# Side-chain swaps in a nanobody against a putative phosphonate-transporting ATPase

The target was the putative phosphonate-transporting ATPase of Tetrasphaera jenkinsii.

Target sequence: MLRHHIGVVPQEDLIHRQLTARQALRYAAELRFPADVAPGDRLARVEATIAELGLIEHADTVVDRLSGGQRKRTSVAMELLTQPSLLFLDEPTSGLDPGLDKSVMTTLRELATGERTVVVITHSVANLGVCDNVLVLAPGGLVLRST

Starting nanobody, numbered sequentially along the chain: QVQLQESGGGLVAAGGSLRLSCAASGNIAYMFKLGWYRQAPGKERELVASINVFLITKYADSVKGRFTISRDNAKNTVYLAMASLKPEDTAVYYCAARKPGGFFLGGDEPEDYDYWGQGTQVTVSS

This is the structural model for those sequences.
Amino acid sequence: MLRHHIGVVPQEDLIHRQLTARQALRYAAELRFPADVAPGDRLARVEATIAELGLIEHADTVVDRLSGGQRKRTSVAMELLTQPSLLFLDEPTSGLDPGLDKSVMTTLRELATGERTVVVITHSVANLGVCDNVLVLAPGGLVLRST
Amino acid sequence: QVQLQESGGGLVAAGGSLRLSCAASGNIAYMFKLGWYRQAPGKERELVASINVFLITKYADSVKGRFTISRDNAKNTVYLAMASLKPEDTAVYYCAARKPGGFFLGGDEPEDYDYWGQGTQVTVSS
């Protein structure tokens, strides 16, 4: 666990602190997508994702200067663009307005089709209906409900 | 401004196949979602299939396993491959596109889409 964070944190810190949101997303998309994806399609996907998450006016702001909500949306965008087979998202909609919260959760639902598994940790009950399974935990990690 | 034009409709016998095409005047690679809708006489326009920028697809239950939506960004074209056609598939088929930035709240309601084609008739004879 700690070794995993060390290997990612230095690179993530450099991306977050030195790059704009747009640059960070473009690099993430380039590193993740197969070489057979046309470069123009990669860039269009990045731009469409920036716009969908309401980041257009802040896309050319250095990540370190973004608000907490804008950084969260950038992080969500990165996960949407890279589409790993297993996604763990810790409070992915925290601090988002209700419309954007629903948009993010619905998009994550759509990503979970087929072979992908998406795990969301959240305190929000507003959009639990999109989930296949809900695990409710008490203090100490005790399972109170499982659906 | 994006203009959409459907083609490939026509008369086909039950069990047959058709491939609908939707040519776009704008860059569809930027569109967050593309969709096919259909409207039979006296019925409301209904979703047939949609595909988003991540290539994630959604299908109406009535067409799952028979229809396939795809997008070819290089040709600015959206396709609907229809197989095992049934008389109840008879309708006007419309191509639709949604710009990004609308927050994905309802997904596939007709009012969520910004651009629509003129439609192409598909008639399936028994």
């Amino acid at each position: 666990m700690l070794r995993h964070h060390i290997g990612v944190v230095p690179q993530e810190d450099l991306i977050h602190r030195q790059l704009t949101a747009r640059q960070a997303l473009r690099y993430a998309a380039e590193l993740r997508f197969p070489a057979d994806v046309a470069p123009g399609d990669r860039l269009a996907r990045v731009e469409a994702t920036i716009a969908e998450l309401g980041l257009i006016e802040h896309a050319d702001t250095v990540v370190d200067r973004l608000s907490g909500g804008q950084r969260k949306r950038t992080s969500v965008a990165m996960e949407l663009l890279t589409q790993p087979s297993l996604l763990f998202l810790d409070e992915p909609t925290s601090g988002l307005d209700p419309g954007l919260d629903k948009s993010v959760m619905t998009t994550l639902r759509e990503l979970a089709t087929g072979e992908r598994t998406v795990v969301v940790i959240t305190h929000s009950v507003a959009n639990l209906g999109v989930c296949d399974n809900v695990l409710v935990l008490a203090p100490g990690g005790l399972v109170l409900r499982s659906t | 401004q994006v203009q959409l034009q459907e083609s490939g409709g026509g008369l086909v016998a039950a069990g047959g196949s058709l491939r609908l095409s939707c040519a776009a005047s704008g860059n569809i690679a930027y569109m967050f979602k593309l969709g096919w809708y259909r409207q039979a006489p006296g019925k409301e326009r209904e979703l047939v299939a949609s595909i988003n920028v991540f290539l994630i697809t959604k299908y109406a239950d009535s067409v799952k396993g028979r229809f396939t939506i795809s997008r070819d960004n290089a040709k600015n074209t959206v396709y609907l491959a229809m197989a095992s056609l049934k008389p109840e598939d008879t309708a006007v088929y419309y191509c639709a596109a949604r710009k990004p930035g609308g927050f994905f709240l309802g997904g596939d309601e007709p009012e969520d889409y910004d651009y629509w084609g003129q439609g192409t008739q598909v008639t399936v004879s028994s």

All structures and changes in binding described here were predicted by computation, and none was measured.

## 1. V53I+F104N

Predicted affinity rose with V53I+F104N, which became the template for further swaps. In CDR2, I53 still lay against target R45 but lacked valine's backbone hydrogen bond to it. In CDR3, N104 kept a backbone hydrogen bond to target E52 and gave up phenylalanine's contacts with target S103. Elsewhere, binder K58 gained a salt bridge to target E110, and binder F103 gained packing and a backbone hydrogen bond with E52. These additions may have outweighed the losses, though neither swap could be credited alone.

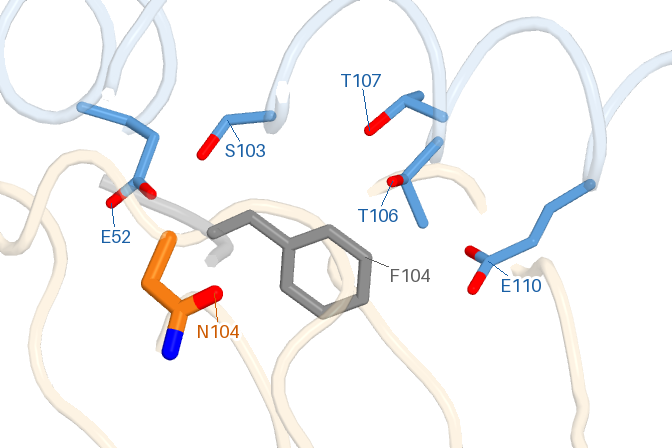
F104N near target E52, S103, T107 and E110, with the old side chain gray, the new one orange and target residues blue. In every panel, a dashed line is a polar contact in that particular model; only those that persist from model to model count as bonds in the text.

## 2. A29V

A29V lowered predicted affinity and was not kept. The CDR1 alanine had only grazed target D41, A44 and R45, and the mutant could not be placed reliably. A branched side chain may have been too bulky so close to the target helix.

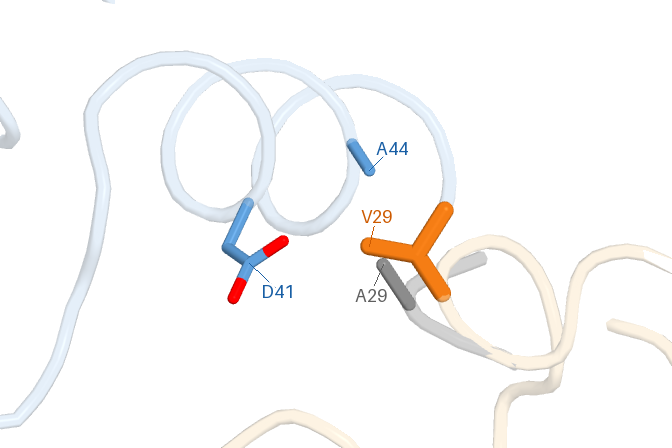
A29V beside target D41 and A44.

## 3. Y30G

With Y30G, predicted affinity fell sharply, and the template stood. This CDR1 tyrosine had rested on target E47 and A48. No dependable complex emerged, but glycine presumably removed that packing and loosened the loop.

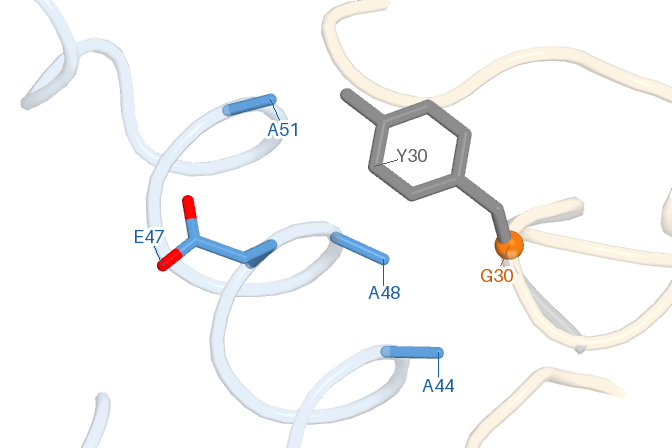
Y30G laid onto the template's pose, near target E47 and A48.

## 4. G101I

G101I caused a large fall in predicted affinity and was discarded. The CDR3 glycine had hydrogen-bonded through its backbone to target E52. The mutant's placement was uncertain, but isoleucine, with its bulk and narrower range of backbone angles, may have prevented that close approach.

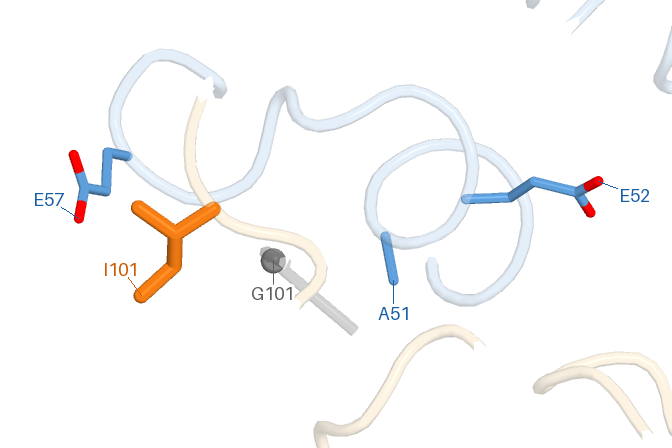
G101I with target A51, E52 and E57.

## 5. A29I

Predicted affinity fell steeply for A29I, so alanine stayed. No trustworthy arrangement replaced its light contact with target D41, A44 and R45. The loss exceeded that with the smaller valine, suggesting limited room at this CDR1 position.

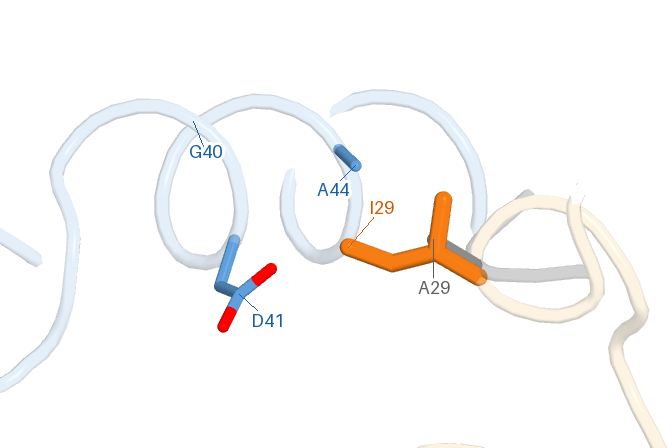
A29I next to target G40, D41 and A44.

## 6. F32K

The F32K mutant was set aside after a large drop in predicted affinity. The CDR1 ring had packed against target E52. Lysine could in principle pair with that glutamate, but no convincing binding mode appeared, so a broad nonpolar surface may have mattered more here than opposite charge.

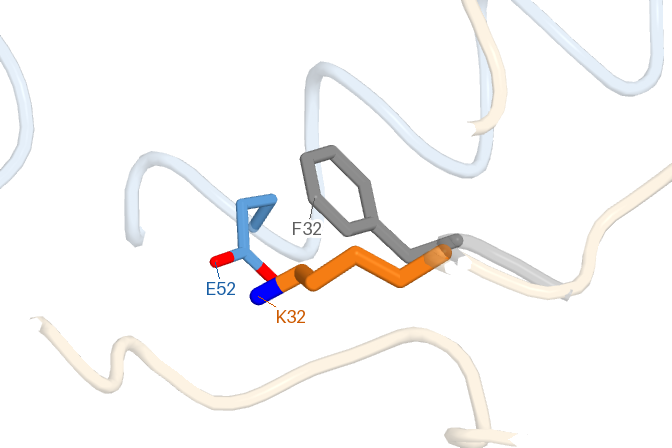
F32K superimposed on the template's pose, beside target E52.

## 7. A29T+G101R

A29T+G101R sent predicted affinity far below that of the template, which was retained. Binder A29 had skimmed target D41, A44 and R45, while the G101 backbone had bonded to target E52. The mutant's contacts were unresolved. Both swaps enlarged very small residues, and either could have crowded the interface.

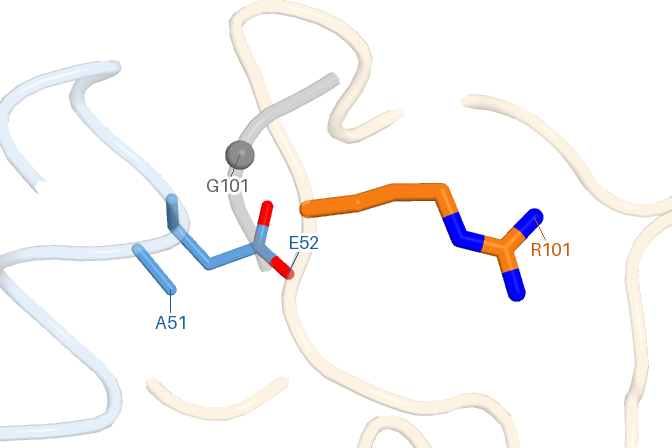
G101R near target A51 and E52.

## 8. R98Y+P100H

Predicted affinity fell heavily with R98Y+P100H, and neither CDR3 swap was adopted. R98 had formed a salt bridge with target E52, and P100 had sat against target A48, A51 and E52. Tyrosine removed the positive charge, and histidine replaced a compact ring that restrains the backbone. Either could have been responsible, and the modelled complex was too uncertain to say which.

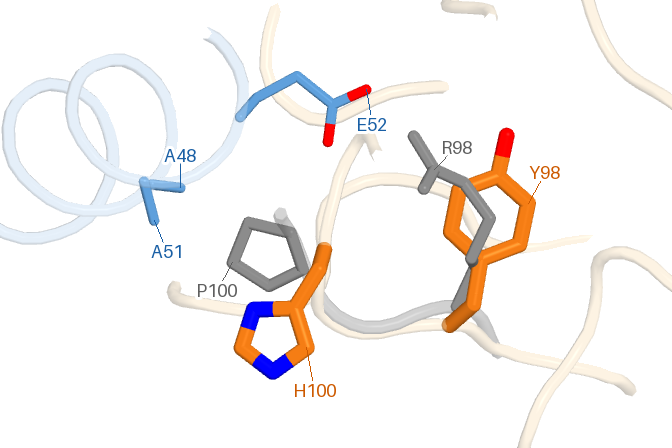
R98Y+P100H overlaid on the template's pose, with target A48, A51 and E52.

## 9. F32G

F32G reduced predicted affinity and was dropped. It deleted the CDR1 ring that had lain against target E52, and no reliable pose was found. The fall was smaller than with lysine, suggesting that an empty space here cost less than a long, charged side chain.

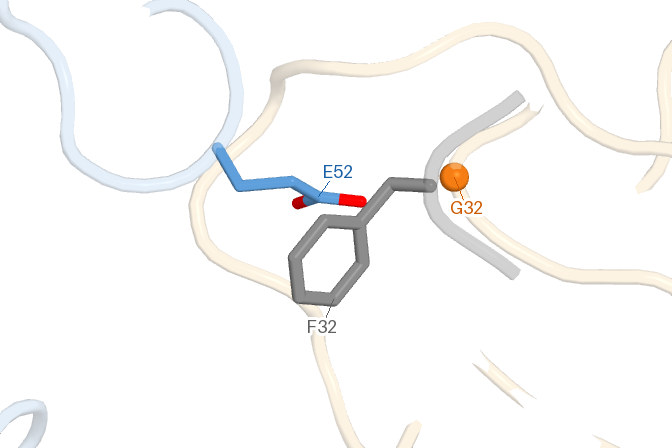
F32G beside target E52.

## 10. F54Y

F54Y raised predicted affinity, and this mutant became the template. In CDR2, phenylalanine had packed against target L80 and L81 and made a backbone hydrogen bond to target Q83. Tyrosine packed against L80 and Q83 and hydrogen-bonded to target T49. Its hydroxyl probably helped by finding a polar partner while the ring preserved nonpolar contact. Elsewhere, binder L105 lost its packing against target S103.

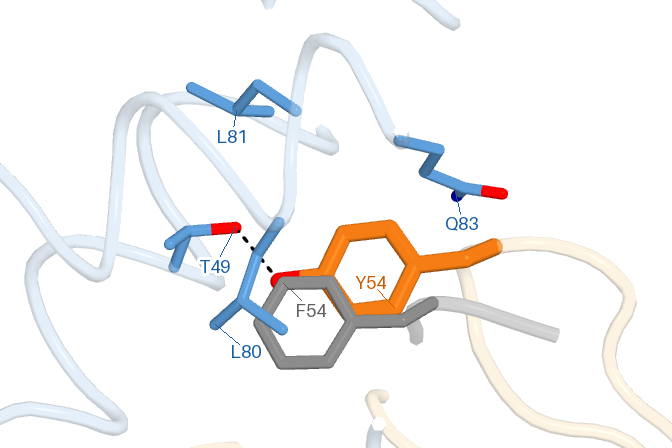
F54Y among target T49, L80, L81 and Q83.

## 11. A29Y

A large fall in predicted affinity followed A29Y, leaving the template unchanged. The CDR1 alanine had just brushed target D41 and A44. Tyrosine's contacts could not be established, but its size fitted the crowding inferred for valine and isoleucine.

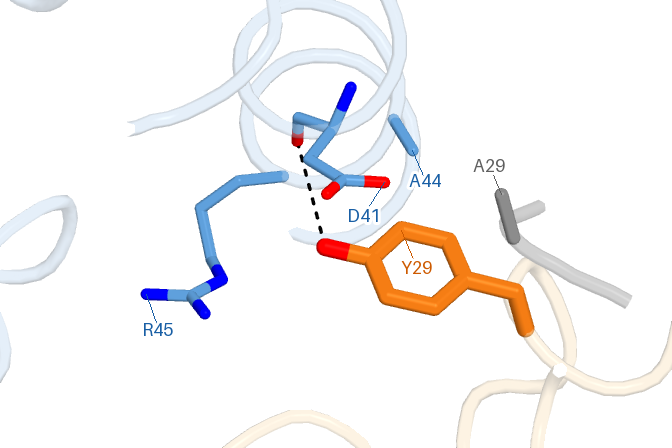
A29Y with target D41, A44 and R45.

## 12. P100M+G101L

For P100M+G101L, predicted affinity dropped sharply, and both swaps were rejected. In CDR3, proline had rested on target A48 and A51, and the glycine backbone had bonded to target E52. The mutant had no well-defined placement. Two longer side chains may have distorted the loop, although their separate effects were unknown.

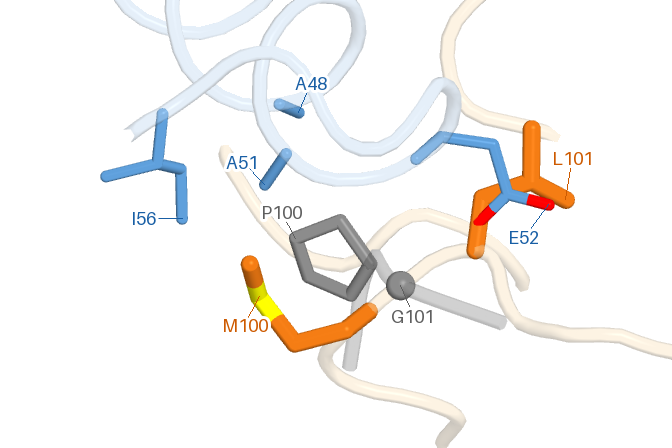
P100M+G101L laid onto the template's pose, near target A48, A51 and E52.

## 13. Y30N+Y54H

Y30N+Y54H greatly lowered predicted affinity and was not carried forward. Binder Y30 had covered target E47 and A48, while binder Y54 had bonded to target T49 and leaned on L80 and Q83. The new contacts were uncertain, but smaller, more polar residues may have weakened packing in CDR1, CDR2 or both.

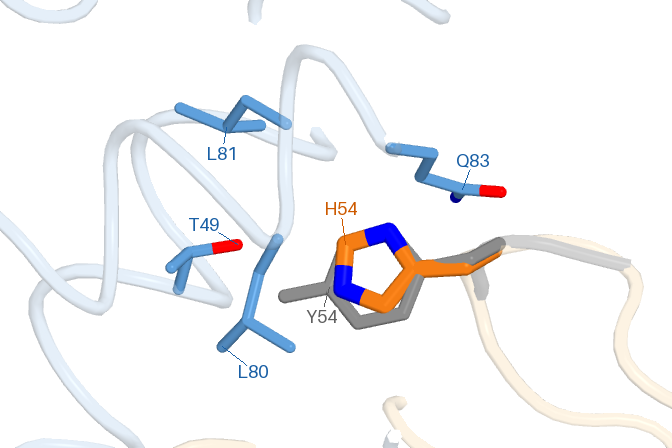
Y54H placed on the template's pose, among target T49, L80, L81 and Q83.

## 14. F32Y+P100I

Predicted affinity was far lower with F32Y+P100I, so the template was kept. Binder F32 had contacted target A48 and E52, and binder P100 had contacted target A48 and A51. No credible complex was obtained. An added hydroxyl or the loss of proline's ring could have upset their shared fit around A48.

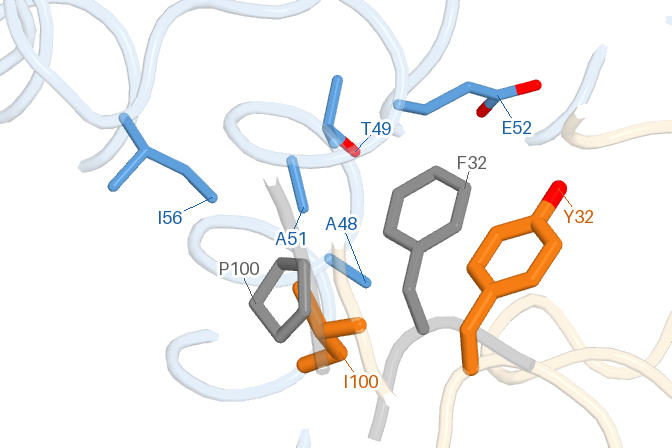
F32Y+P100I near target A48, T49, A51 and E52.

## 15. A29F

A29F produced a steep fall in predicted affinity and was discarded. Alanine had made only glancing contact with target D41 and A44, and the mutant could not be positioned with confidence. Phenylalanine fared like tyrosine, pointing to bulk rather than the hydroxyl as the likely problem.

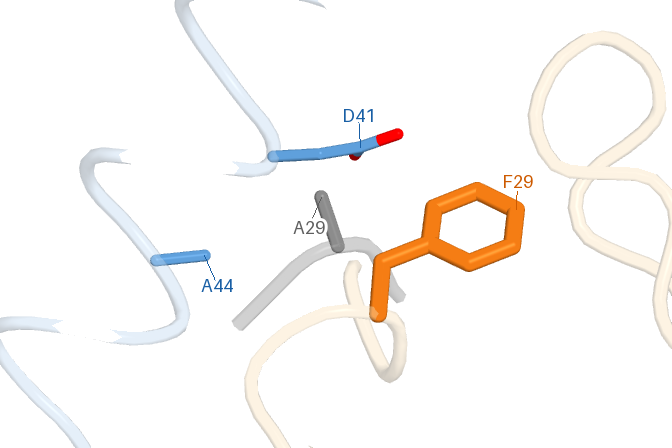
A29F beside target D41 and A44.

## 16. P100M+F103Y

With P100M+F103Y, predicted affinity fell by a wide margin, and the template stood. In CDR3, P100 had packed against target A48 and A51, and F103 against target L53. The mutant's binding mode was unclear. Every mutant lacking P100 had fared badly, which suggested a need for proline, but each also carried a second swap.

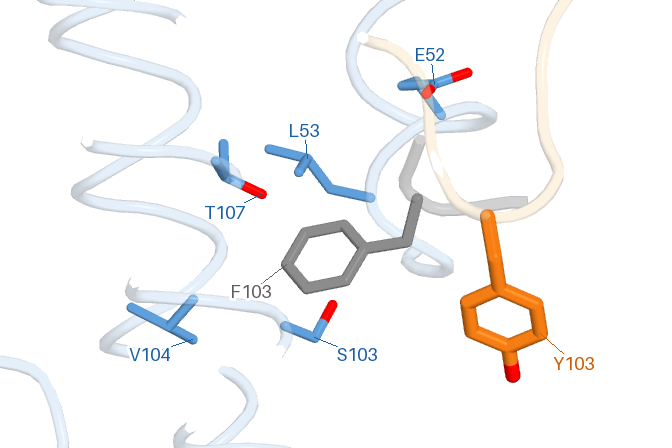
F103Y overlaid on the template's pose, near target E52, L53, S103 and T107.

## 17. L105S

Predicted affinity rose with L105S, which joined the template. The CDR3 leucine had packed against target E52 and T107 and made a backbone hydrogen bond to E52. Serine only grazed target G99 and S103, while binder Y54 gained packing against T107. The local losses did not explain the rise, although removing leucine may have let CDR2 settle more closely.

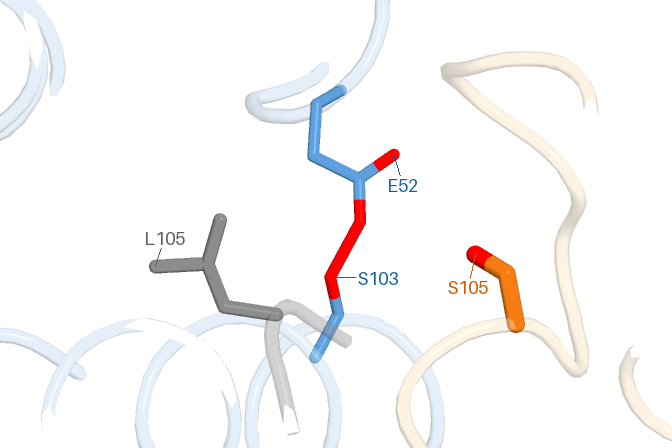
L105S near target E52 and S103, with the old binder laid onto the new pose.

## 18. Y30M+I53V

Y30M+I53V left predicted affinity essentially unchanged, and the template was retained. In CDR1, methionine kept tyrosine's packing against target E47 and A48 and also reached A44. In CDR2, valine matched isoleucine's packing and backbone hydrogen bond with target R45. Both positions appeared to tolerate a replacement that preserved their contacts.

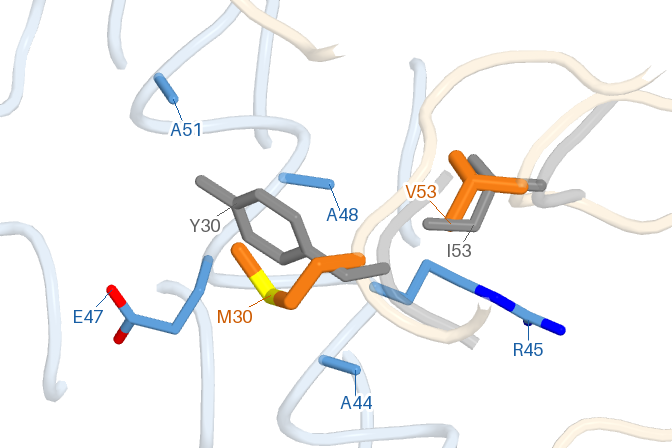
Y30M+I53V with target A44, R45, E47 and A48.

## Final design

The best design was mutant 17, carrying V53I+F54Y+F104N+L105S. Its predicted affinity was far above that of the starting nanobody, and its interface was modelled with moderate confidence.

Final sequence: QVQLQESGGGLVAAGGSLRLSCAASGNIAYMFKLGWYRQAPGKERELVASINIYLITKYADSVKGRFTISRDNAKNTVYLAMASLKPEDTAVYYCAARKPGGFNSGGDEPEDYDYWGQGTQVTVSS

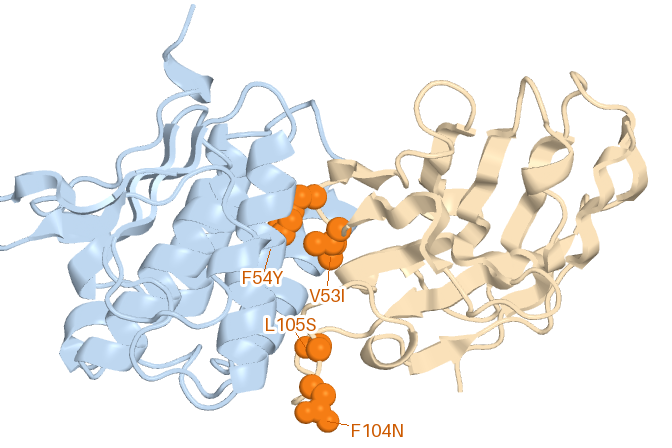
The final complex, with the target pale blue, the binder pale orange and side chains that differ from the start as orange spheres.

## What the predictions favored

The predictions favored a close fit to the target helix spanning D41 to E52. Binder Y30, F32 and P100 supplied packing around target A48. Position 30 appeared to accept tyrosine or methionine, whereas phenylalanine was best among the residues tried at 32. Target E52 received a salt bridge from binder R98 and a backbone hydrogen bond from G101. Binder N73 hydrogen-bonded to target D41, and isoleucine or valine at binder position 53 lay against target R45.

Tyrosine was preferred at binder position 54, where it bonded to target T49 and packed against L80 and T107. Target E110 was met by binder K33 through a salt bridge, N52 through a hydrogen bond and I56 through packing, although binder D108 left a like charge nearby. Serine was favored over leucine at binder position 105, and asparagine was accommodated at 104.

The predictions argued against enlarging binder A29 or G101, stripping the side chain from Y30 or F32, and placing lysine at 32. They also discouraged replacing R98 or P100, though that evidence came only from paired swaps.